# Binding along a strand of 4-hydroxy-tetrahydrodipicolinate synthase

The binder covered a short strand of the target, the loops at either end and a hydrophobic patch on the neighbouring helix. That target was 4-hydroxy-tetrahydrodipicolinate synthase from Alphaproteobacteria, and the binder was a 69-residue miniprotein.

Target sequence: MARLFELKNIVGVKDATAKLDRVSAQRAAMGPEFIQLSGEDGTALAFMAHGGHGCISVTSNVAPRLCSQFQEACLAGDYAAALAIQDQLFPLHQALFIEPNPQGPKFALSELGKIRNEVRLPLVPVSAPTETTIRAAMVHAGLVN

Starting binder: SSFFMKDDKLYLLSSDGSLTAIVVPKDDRSYVLFLDGEEIELNGNFILVIDEDDKLYIIDANGNRIYIS

Co-folded model of the target and the binder:
């Protein structure tokens, strides 16, 4: 009976719907200490503003420092800093979902020199138009030149 | 999909509001998931996931996915 939520083994929810009023509904249903994590990078700022605790982020695989700084700004209530980082990351948030995961993040990491751009069948690497879009988003975010 | 707690039970509902599953405490560290006439033991911590298509599943302590809807 000494668990944080009194409800023992349930830790929280990852909500990827991007339906932001669900954060408030889930707070009402489970209480303010029930952990809520966004599964959608593009709306994470608003999710945090509704009382969310964080984001399970695809973009964080590519830009972990910027995503960490974004979360810190949200937790500090620094909307100006959080929005500036959100604007910096937003093209990348969108570009990584043009094609199915994990191909987009793998291409982005290969551009950083961290891995090879390889995927297991039946998946294939992202298309050339998608590569161009991801690369432009990475330049916008300041991750590559 | 939605969920709420009542009397130490976790109720899991589909998008139309129908009850799809219930999680009931068994002892201090385990729960039983009642789903589709089956009883599935949940040992340790678990999390709820609602995906982008409003489908609900559980990730159990071993990382297994149990689809509710």
């Amino acid at each position: 009976m000494a668990r944080l939520f009194e409800l023992k083994n349930i830790v929280g929810v990852k909500d990827a719907t991007a339906k932001l009023d669900r954060v408030s509904a889930q707070r009402a249903a489970m209480g303010p200490e029930f952990i809520q994590l966004s599964g959608e990078d593009g709306t994470a700022l608003a999710f945090m503003a509704h009382g969310g605790h964080g984001c399970i982020s695809v973009t964080s695989n590519v830009a972990p420092r910027l995503c960490s700084q974004f979360q810190e700004a949200c937790l500090a209530g620094d909307y100006a800093a959080a929005l500036a980082i959100q604007d910096q990351l937003f093209p990348l948030h969108q570009a990584l979902f043009i094609e199915p995961n994990p191909q987009g993040p793998k291409f982005a990491l290969s551009e950083l020199g961290k891995i090879r751009n390889e995927v297991r069948l039946p998946l294939v690497p992202v298309s050339a138009p998608t590569e161009t879009t991801i690369r432009a988003a990475m330049v916008h975010a300041g991750l590559v030149n | 999909s939605s969920f709420f707690m009542k009397d130490d039970k976790l109720y899991l509902l589909s998008s139309d509001g129908s009850l799809t599953a219930i999680v009931v405490p068994k002892d201090d560290r385990s729960y039983v998931l009642f789903l589709d006439g089956e009883e599935i033991e949940l040992n340790g911590n678990f999390i709820l996931v609602i995906d982008e298509d409003d489908k609900l599943y559980i990730i159990d302590a071993n990382g297994n996915r149990i689809y509710i809807s």

All structures and outcomes here were computed predictions, and none was measured in a laboratory.

Binder residues 46 to 50 formed backbone hydrogen bonds along the target from Asn9 to Ala16, pairing with its strand, while binder Phe3, Met5 and Leu10 gathered around target Met30. Each step made two changes to the baseline, the best design so far. Below, changed residues belong to the binder and their contacts to the target.

## The paired strand and its ends

Step 1 changed Asp8 to Gly and Val49 to Asp. Asp8 had grazed target Leu7, and Val49 had rested against Lys14. Predicted binding was greatly reduced, with no reliable placement of the binder. Aspartate can attract lysine but is a poor strand former, which may have mattered here.

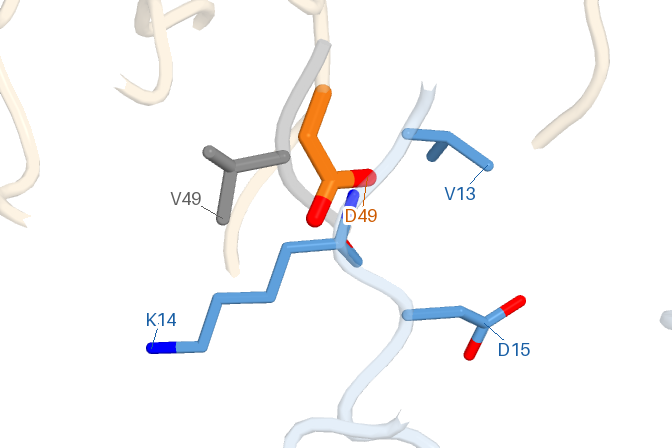
Val49 to Asp, overlaid on the earlier pose near target Val13, Lys14 and Asp15, with the old side chain gray, the new one orange and target residues blue. Only one of the repeated predictions is pictured each time, with dashes for its possible hydrogen bonds; the text goes by what most predictions agree on, which may be fewer bonds.

Step 2 changed Glu52, which brushed target Ala16 and Thr17, to Ile, and Asp54, salt-bridged to Arg22, to Glu. The modelled interface deteriorated sharply and the pose became uncertain. Glutamate kept the charge, but its extra length may have misplaced it.

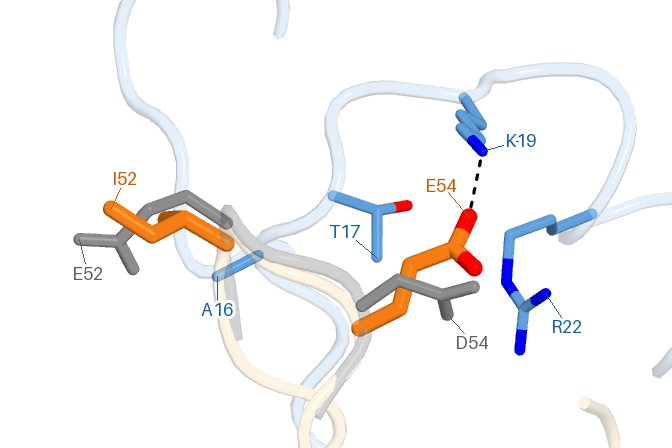
Asp54 to Glu and Glu52 to Ile, with target Ala16, Thr17, Lys19 and Arg22.

In step 3, Asp8, at the edge of target Leu7, became Gly, and Ile47, lying against Val11, became Phe. The predicted effect was positive, and this became the baseline. Gly8 made no lasting contact, while Phe47 lay against target Gly12. Glycine leaves room for a flat ring, a plausible benefit, though either change could have contributed.

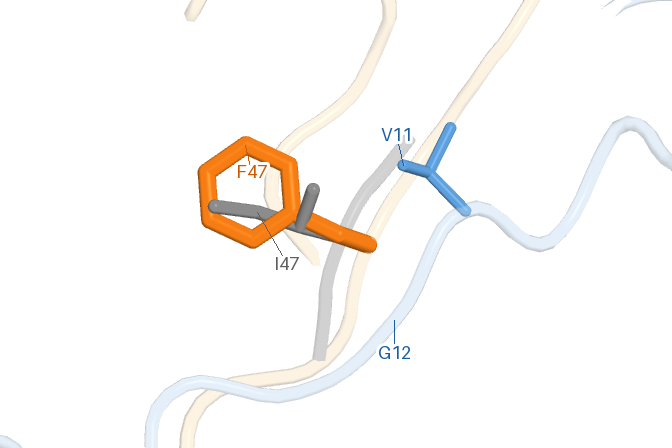
Ile47 to Phe beside target Val11 and Gly12.

Step 4 changed Arg29, hydrogen-bonded through the backbone to target Asn9, to Ile, and Phe47, against Gly12, to Asn. The variant was far less likely to bind, by the model, which could not settle its position. Asparagine offered little nonpolar surface, and isoleucine may have strained the binder's loop.

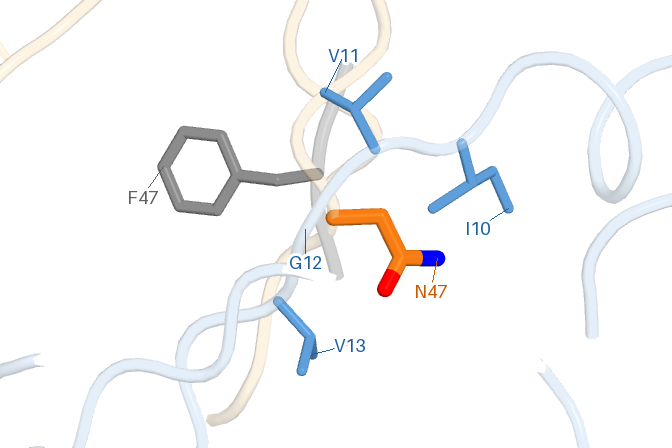
Phe47 to Asn near target Ile10, Val11, Gly12 and Val13.

## The hydrophobic contacts

Step 5 changed Phe3 to Val and Phe46 to His. Phe3 had touched target Val13, Gln26, Met30 and Phe34; Phe46 had covered Asn9 and Ile10, with backbone bonds to Asn9 and Val11. A much weaker binder was expected, and no dependable pose emerged. A smaller side chain at one site and a more polar ring at the other probably weakened the packing.

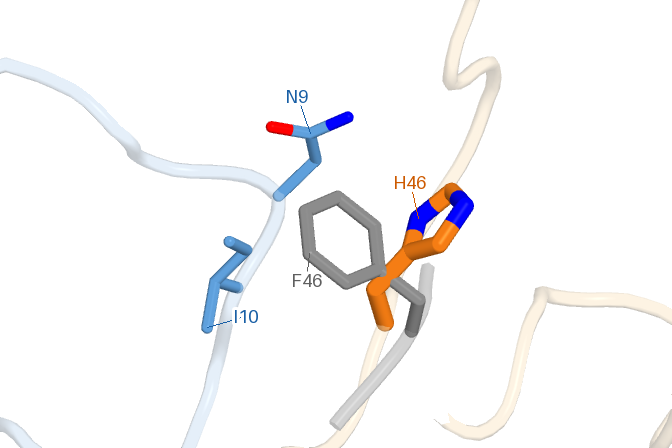
Phe46 to His beside target Asn9 and Ile10.

Step 6 changed that same Phe46, over target Asn9 and Ile10, to Leu, and Asp51, only skimming Ala16 and Thr17, to Asn. Predicted binding was reduced. Leu46 kept the backbone bonds and the Ile10 contact but stopped packing against Asn9, while Asn51 stayed peripheral. Binder Asp28 gained a backbone hydrogen bond to Asn9 and binder Tyr31 reached Ile10, apparently without making up for the lost ring.

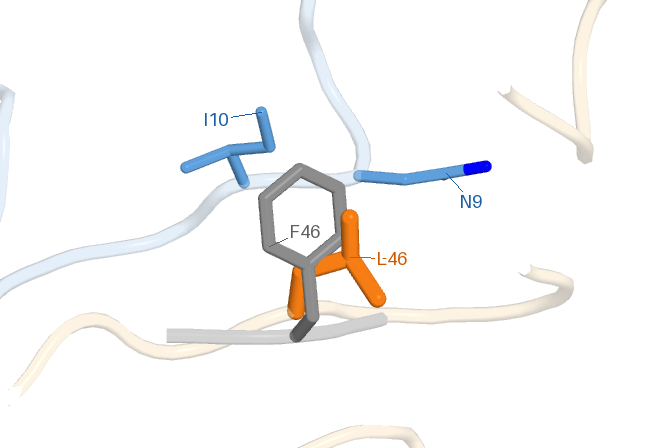
Phe46 to Leu beside target Asn9 and Ile10.

Step 7 paired Leu48 to Val with Asp51 to Asn. Leu48 had touched target Val13 and bonded to the backbone of Gly12 and Lys14; Asp51 was marginal. The predicted effect was strongly negative, leaving the binder without a clear position. Because Asn51 had allowed a pose in step 6, the shorter reach of valine was the likelier cause.

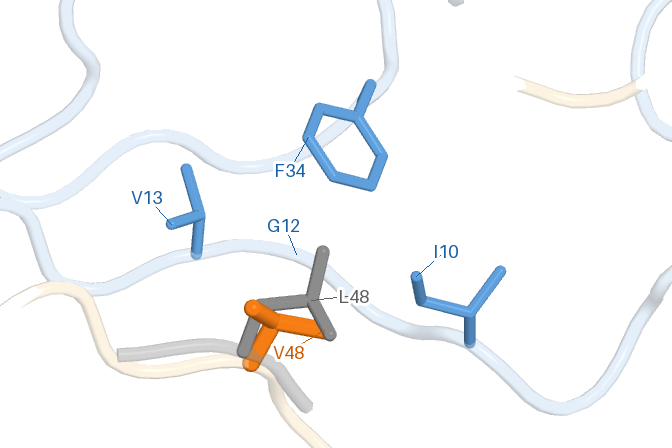
Leu48 to Val among target Ile10, Gly12, Val13 and Phe34.

In step 8, Met5, against target Met30, became Ile, and Asp51, near Ala16 and Thr17, became Ala. The modelled interface deteriorated badly, with no trustworthy pose. Branched isoleucine may have fitted where flexible methionine had only awkwardly, though Ala51 could share the blame.

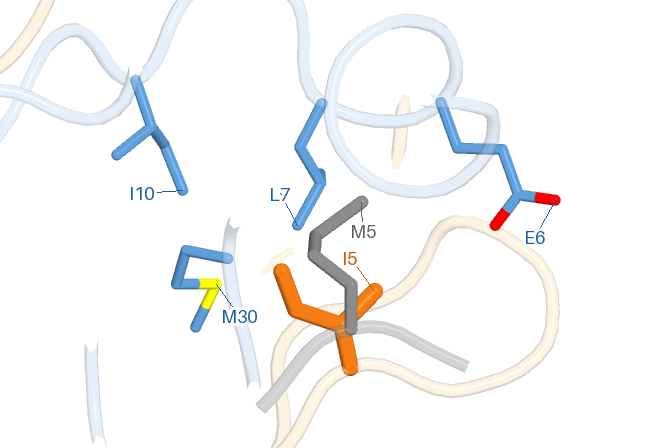
Met5 to Ile near target Leu7, Ile10 and Met30.

## Around the target's Asn9 loop

Step 9 changed Asn45, against target Val11, to Leu, and Glu52, lightly touching Ala16 and Thr17, to Ala. The modelled interface improved, and both changes joined the baseline. Leu45 packed against Asn9 as well as Val11, while Ala52 remained at the fringe. A nonpolar neighbour plausibly suited Val11, although the two changes were not tested separately.

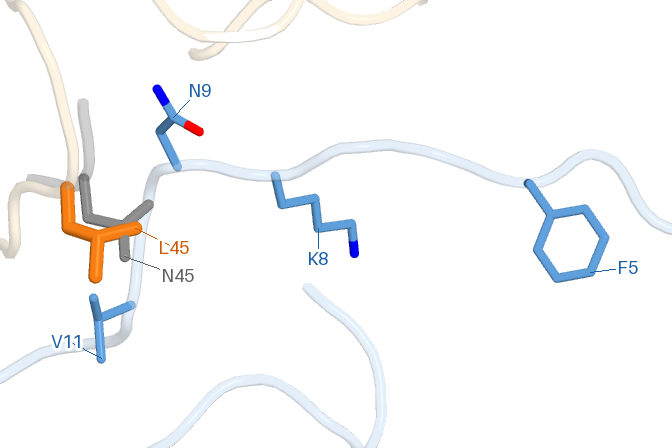
Asn45 to Leu near target Phe5, Lys8, Asn9 and Val11.

Step 10 changed Leu10, which touched target Ile10 and Met30, to Val, and Arg29, with its backbone bond to Asn9, to Gln. Predicted binding fell steeply, and the binder's placement became unclear. Valine may have left a gap; the contacts did not reveal a role for the arginine side chain.

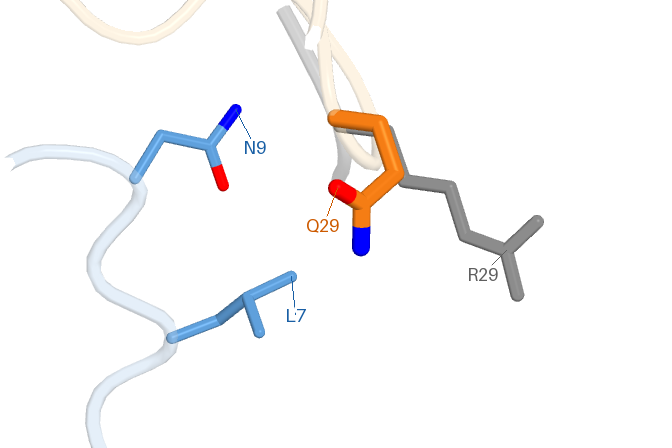
Arg29 to Gln, overlaid on the earlier pose near target Leu7 and Asn9.

Step 11 changed Leu10, against target Ile10 and Met30, to Tyr, and the peripheral Asp51 to Leu. The result was expected to be a far weaker binder and had no settled pose. Tyrosine's bulk and hydroxyl may have been unsuited to this nonpolar site.

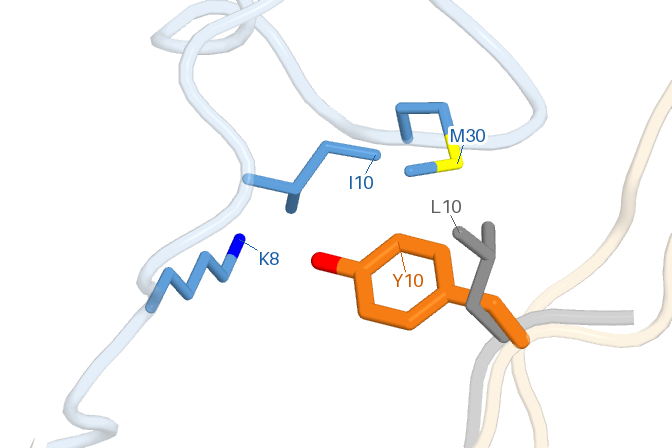
Leu10 to Tyr, overlaid on the earlier pose near target Lys8, Ile10 and Met30.

In step 12, Leu45, on target Asn9 and Val11, became Ile, and Phe46, on Asn9 and Ile10, became Tyr. Binding became much less likely, by the model, and no convincing pose remained. Both changes were conservative, suggesting little tolerance here for altered branching, an added hydroxyl or their combination.

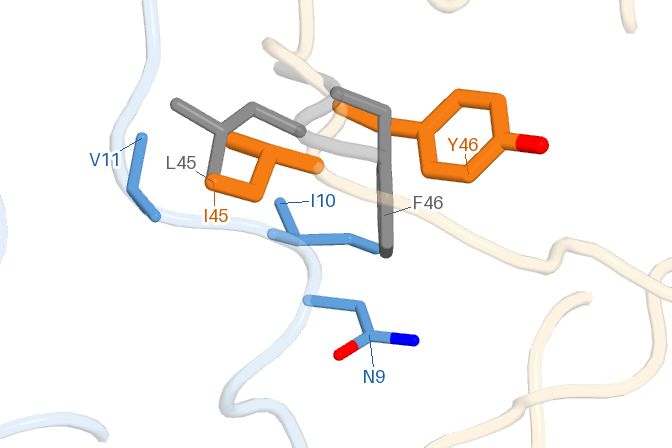
Phe46 to Tyr and Leu45 to Ile beside target Asn9, Ile10 and Val11.

## Both faces of the paired strand

Step 13 changed Leu10, touching target Ile10 and Met30, to Phe, and Val49, on Lys14, to Ile. The predicted effect was heavily negative. Ile49 still touched Lys14, and Phe10 kept Met30 but lost Ile10. With smaller and larger replacements all faring badly, leucine seemed to have the fitting shape, although each had come with a second change.

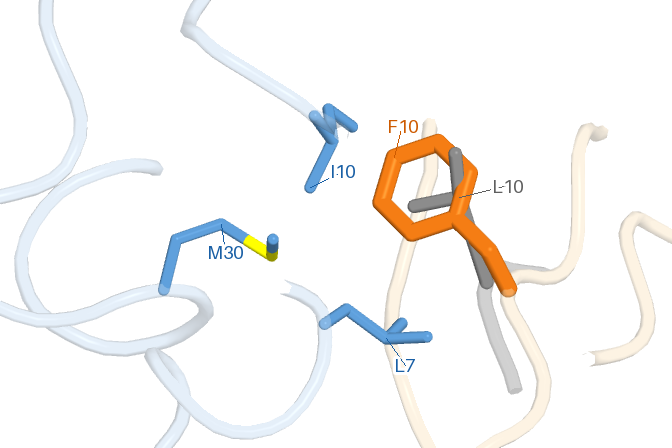
Leu10 to Phe near target Leu7, Ile10 and Met30.

Step 14 changed Ser1, backbone-bonded to target Arg22, to Tyr, and Leu48, packed against Ile10 and Val13 within the strand pairing, to Asp. Predicted binding dropped drastically, and the model could not place the binder reliably. Burying a charge among hydrophobic side chains was the probable cost.

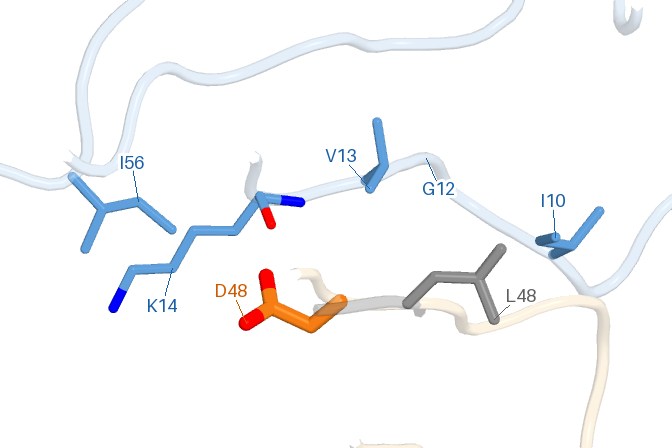
Leu48 to Asp, overlaid on the earlier pose near target Ile10, Gly12, Val13 and Lys14.

In step 15, Gly44, backbone-bonded to target Asn9, became Asn, and Phe47, by then only grazing Val11, Gly12 and Lys14, became Tyr. The modelled interface deteriorated severely, its pose in doubt. The loop may have needed glycine's backbone freedom, or the hydroxyl may have fitted poorly.

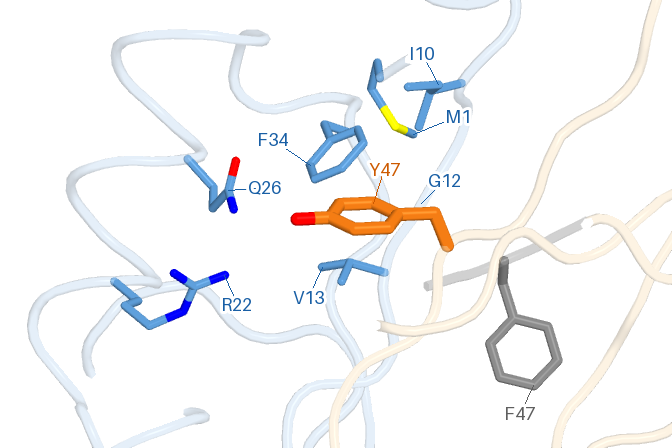
Phe47 to Tyr, with target residues including Ile10, Gly12, Val13 and Phe34.

Step 16 changed Phe46, covering target Asn9 and Ile10, to Thr, and Ala52, at the margin by Ala16 and Thr17, to Tyr. A far weaker binder was predicted, with no secure pose. Threonine was probably too small and polar to replace the ring.

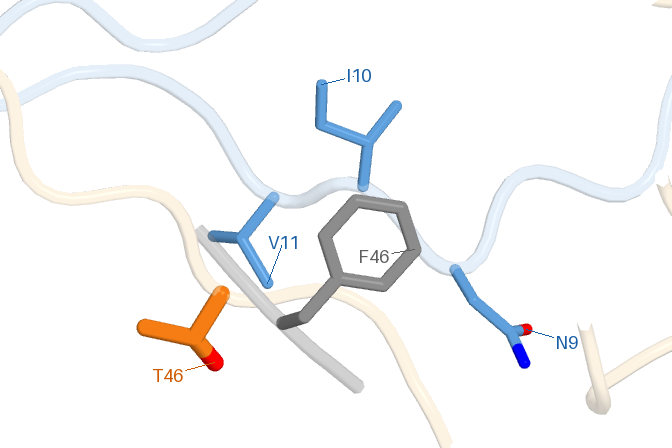
Phe46 to Thr, overlaid on the earlier pose near target Asn9, Ile10 and Val11.

Step 17 changed Phe47, loosely touching target Val11, Gly12 and Lys14, to Leu, and Ile50 to Thr. Ile50 had packed against Val13 and Thr17, with backbone bonds to Lys14 and Ala16. Predicted binding was much reduced and the pose unresolved. Since position 47 had already accommodated isoleucine and phenylalanine, the polar Thr50 was the stronger suspect.

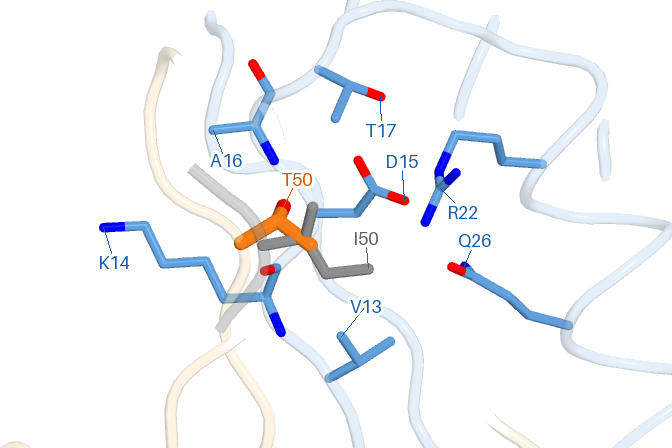
Ile50 to Thr, overlaid on the earlier pose near target Val13, Lys14, Ala16 and Thr17.

Step 18 changed Phe47, with those same light contacts, to Met, and Val49, against target Lys14, to Asp. Predicted binding was improved, making this the baseline. Met47 packed against Val13 and Lys14, and Asp49 kept the Lys14 contact while adding a salt bridge, although binder Ile50 lost Thr17. Methionine could plausibly lie along the lysine's carbon chain while aspartate met its charge. Gly8 and Asp49 had fared very badly together in step 1, so the value of Asp49 apparently depended on its surroundings.

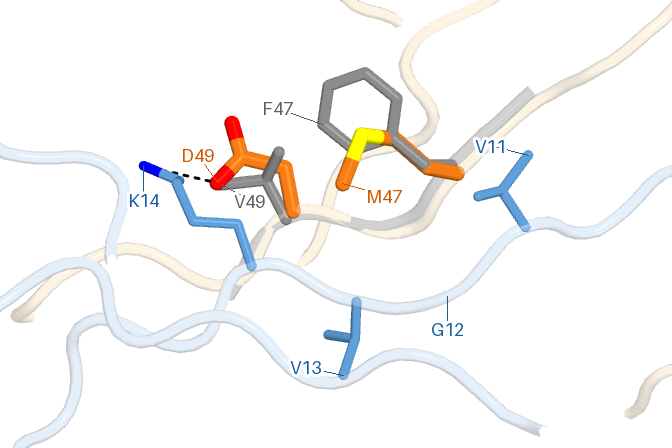
Phe47 to Met and Val49 to Asp beside target Val11, Gly12, Val13 and Lys14.

Step 19 changed Leu45, on target Asn9 and Val11, to Gln, and Phe46, on Asn9 and Ile10, to Ser. The variant was far less likely to bind, by the model, and lacked a credible pose. Two polar side chains probably left the target's Ile10 and Val11 poorly covered.

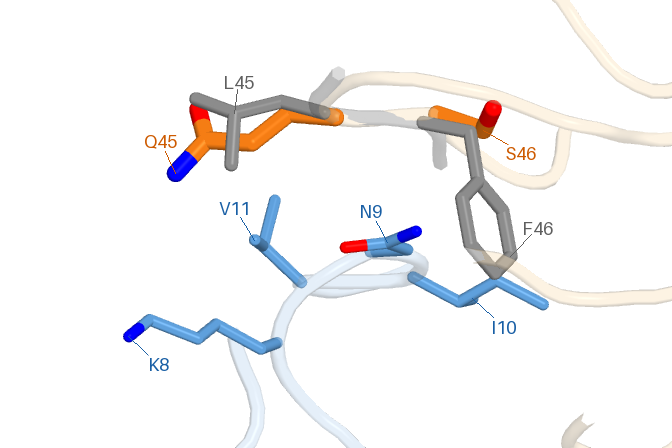
Phe46 to Ser and Leu45 to Gln near target Lys8, Asn9, Ile10 and Val11.

## The whole interface

The best design came from step 18 and carried Asp8 to Gly, Asn45 to Leu, Ile47 to Met, Val49 to Asp and Glu52 to Ala. Its interface was confidently modelled, and it was expected to be a much stronger binder than the starting design.

Final binder: SSFFMKDGKLYLLSSDGSLTAIVVPKDDRSYVLFLDGEEIELNGLFMLDIDADDKLYIIDANGNRIYIS

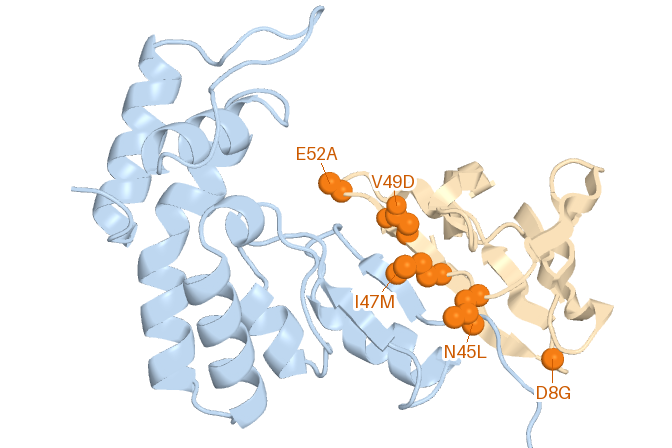
The final complex, with the target pale blue, the binder pale orange and side chains that differ from the start as orange spheres.

The predictions favored backbone pairing from binder positions 46 to 50, supported by closely fitted hydrophobic side chains: Phe46 over target Asn9 and Ile10, Leu48 and Ile50 against Val13, Leu45 on Val11, and Phe3, Met5 and Leu10 around Met30. They also favored flexible, nonpolar Met47 together with acidic Asp49 at target Lys14, and keeping Asp54 at Arg22 and Gly44 and Arg29 beside Asn9.

Because changes came in pairs, these preferences remained inferences. The changes to avoid, by the model, were polar or charged replacements at binder positions 46, 48 and 50, loss of the Phe46 ring, and smaller, bulkier or differently branched side chains in the cluster around target Met30.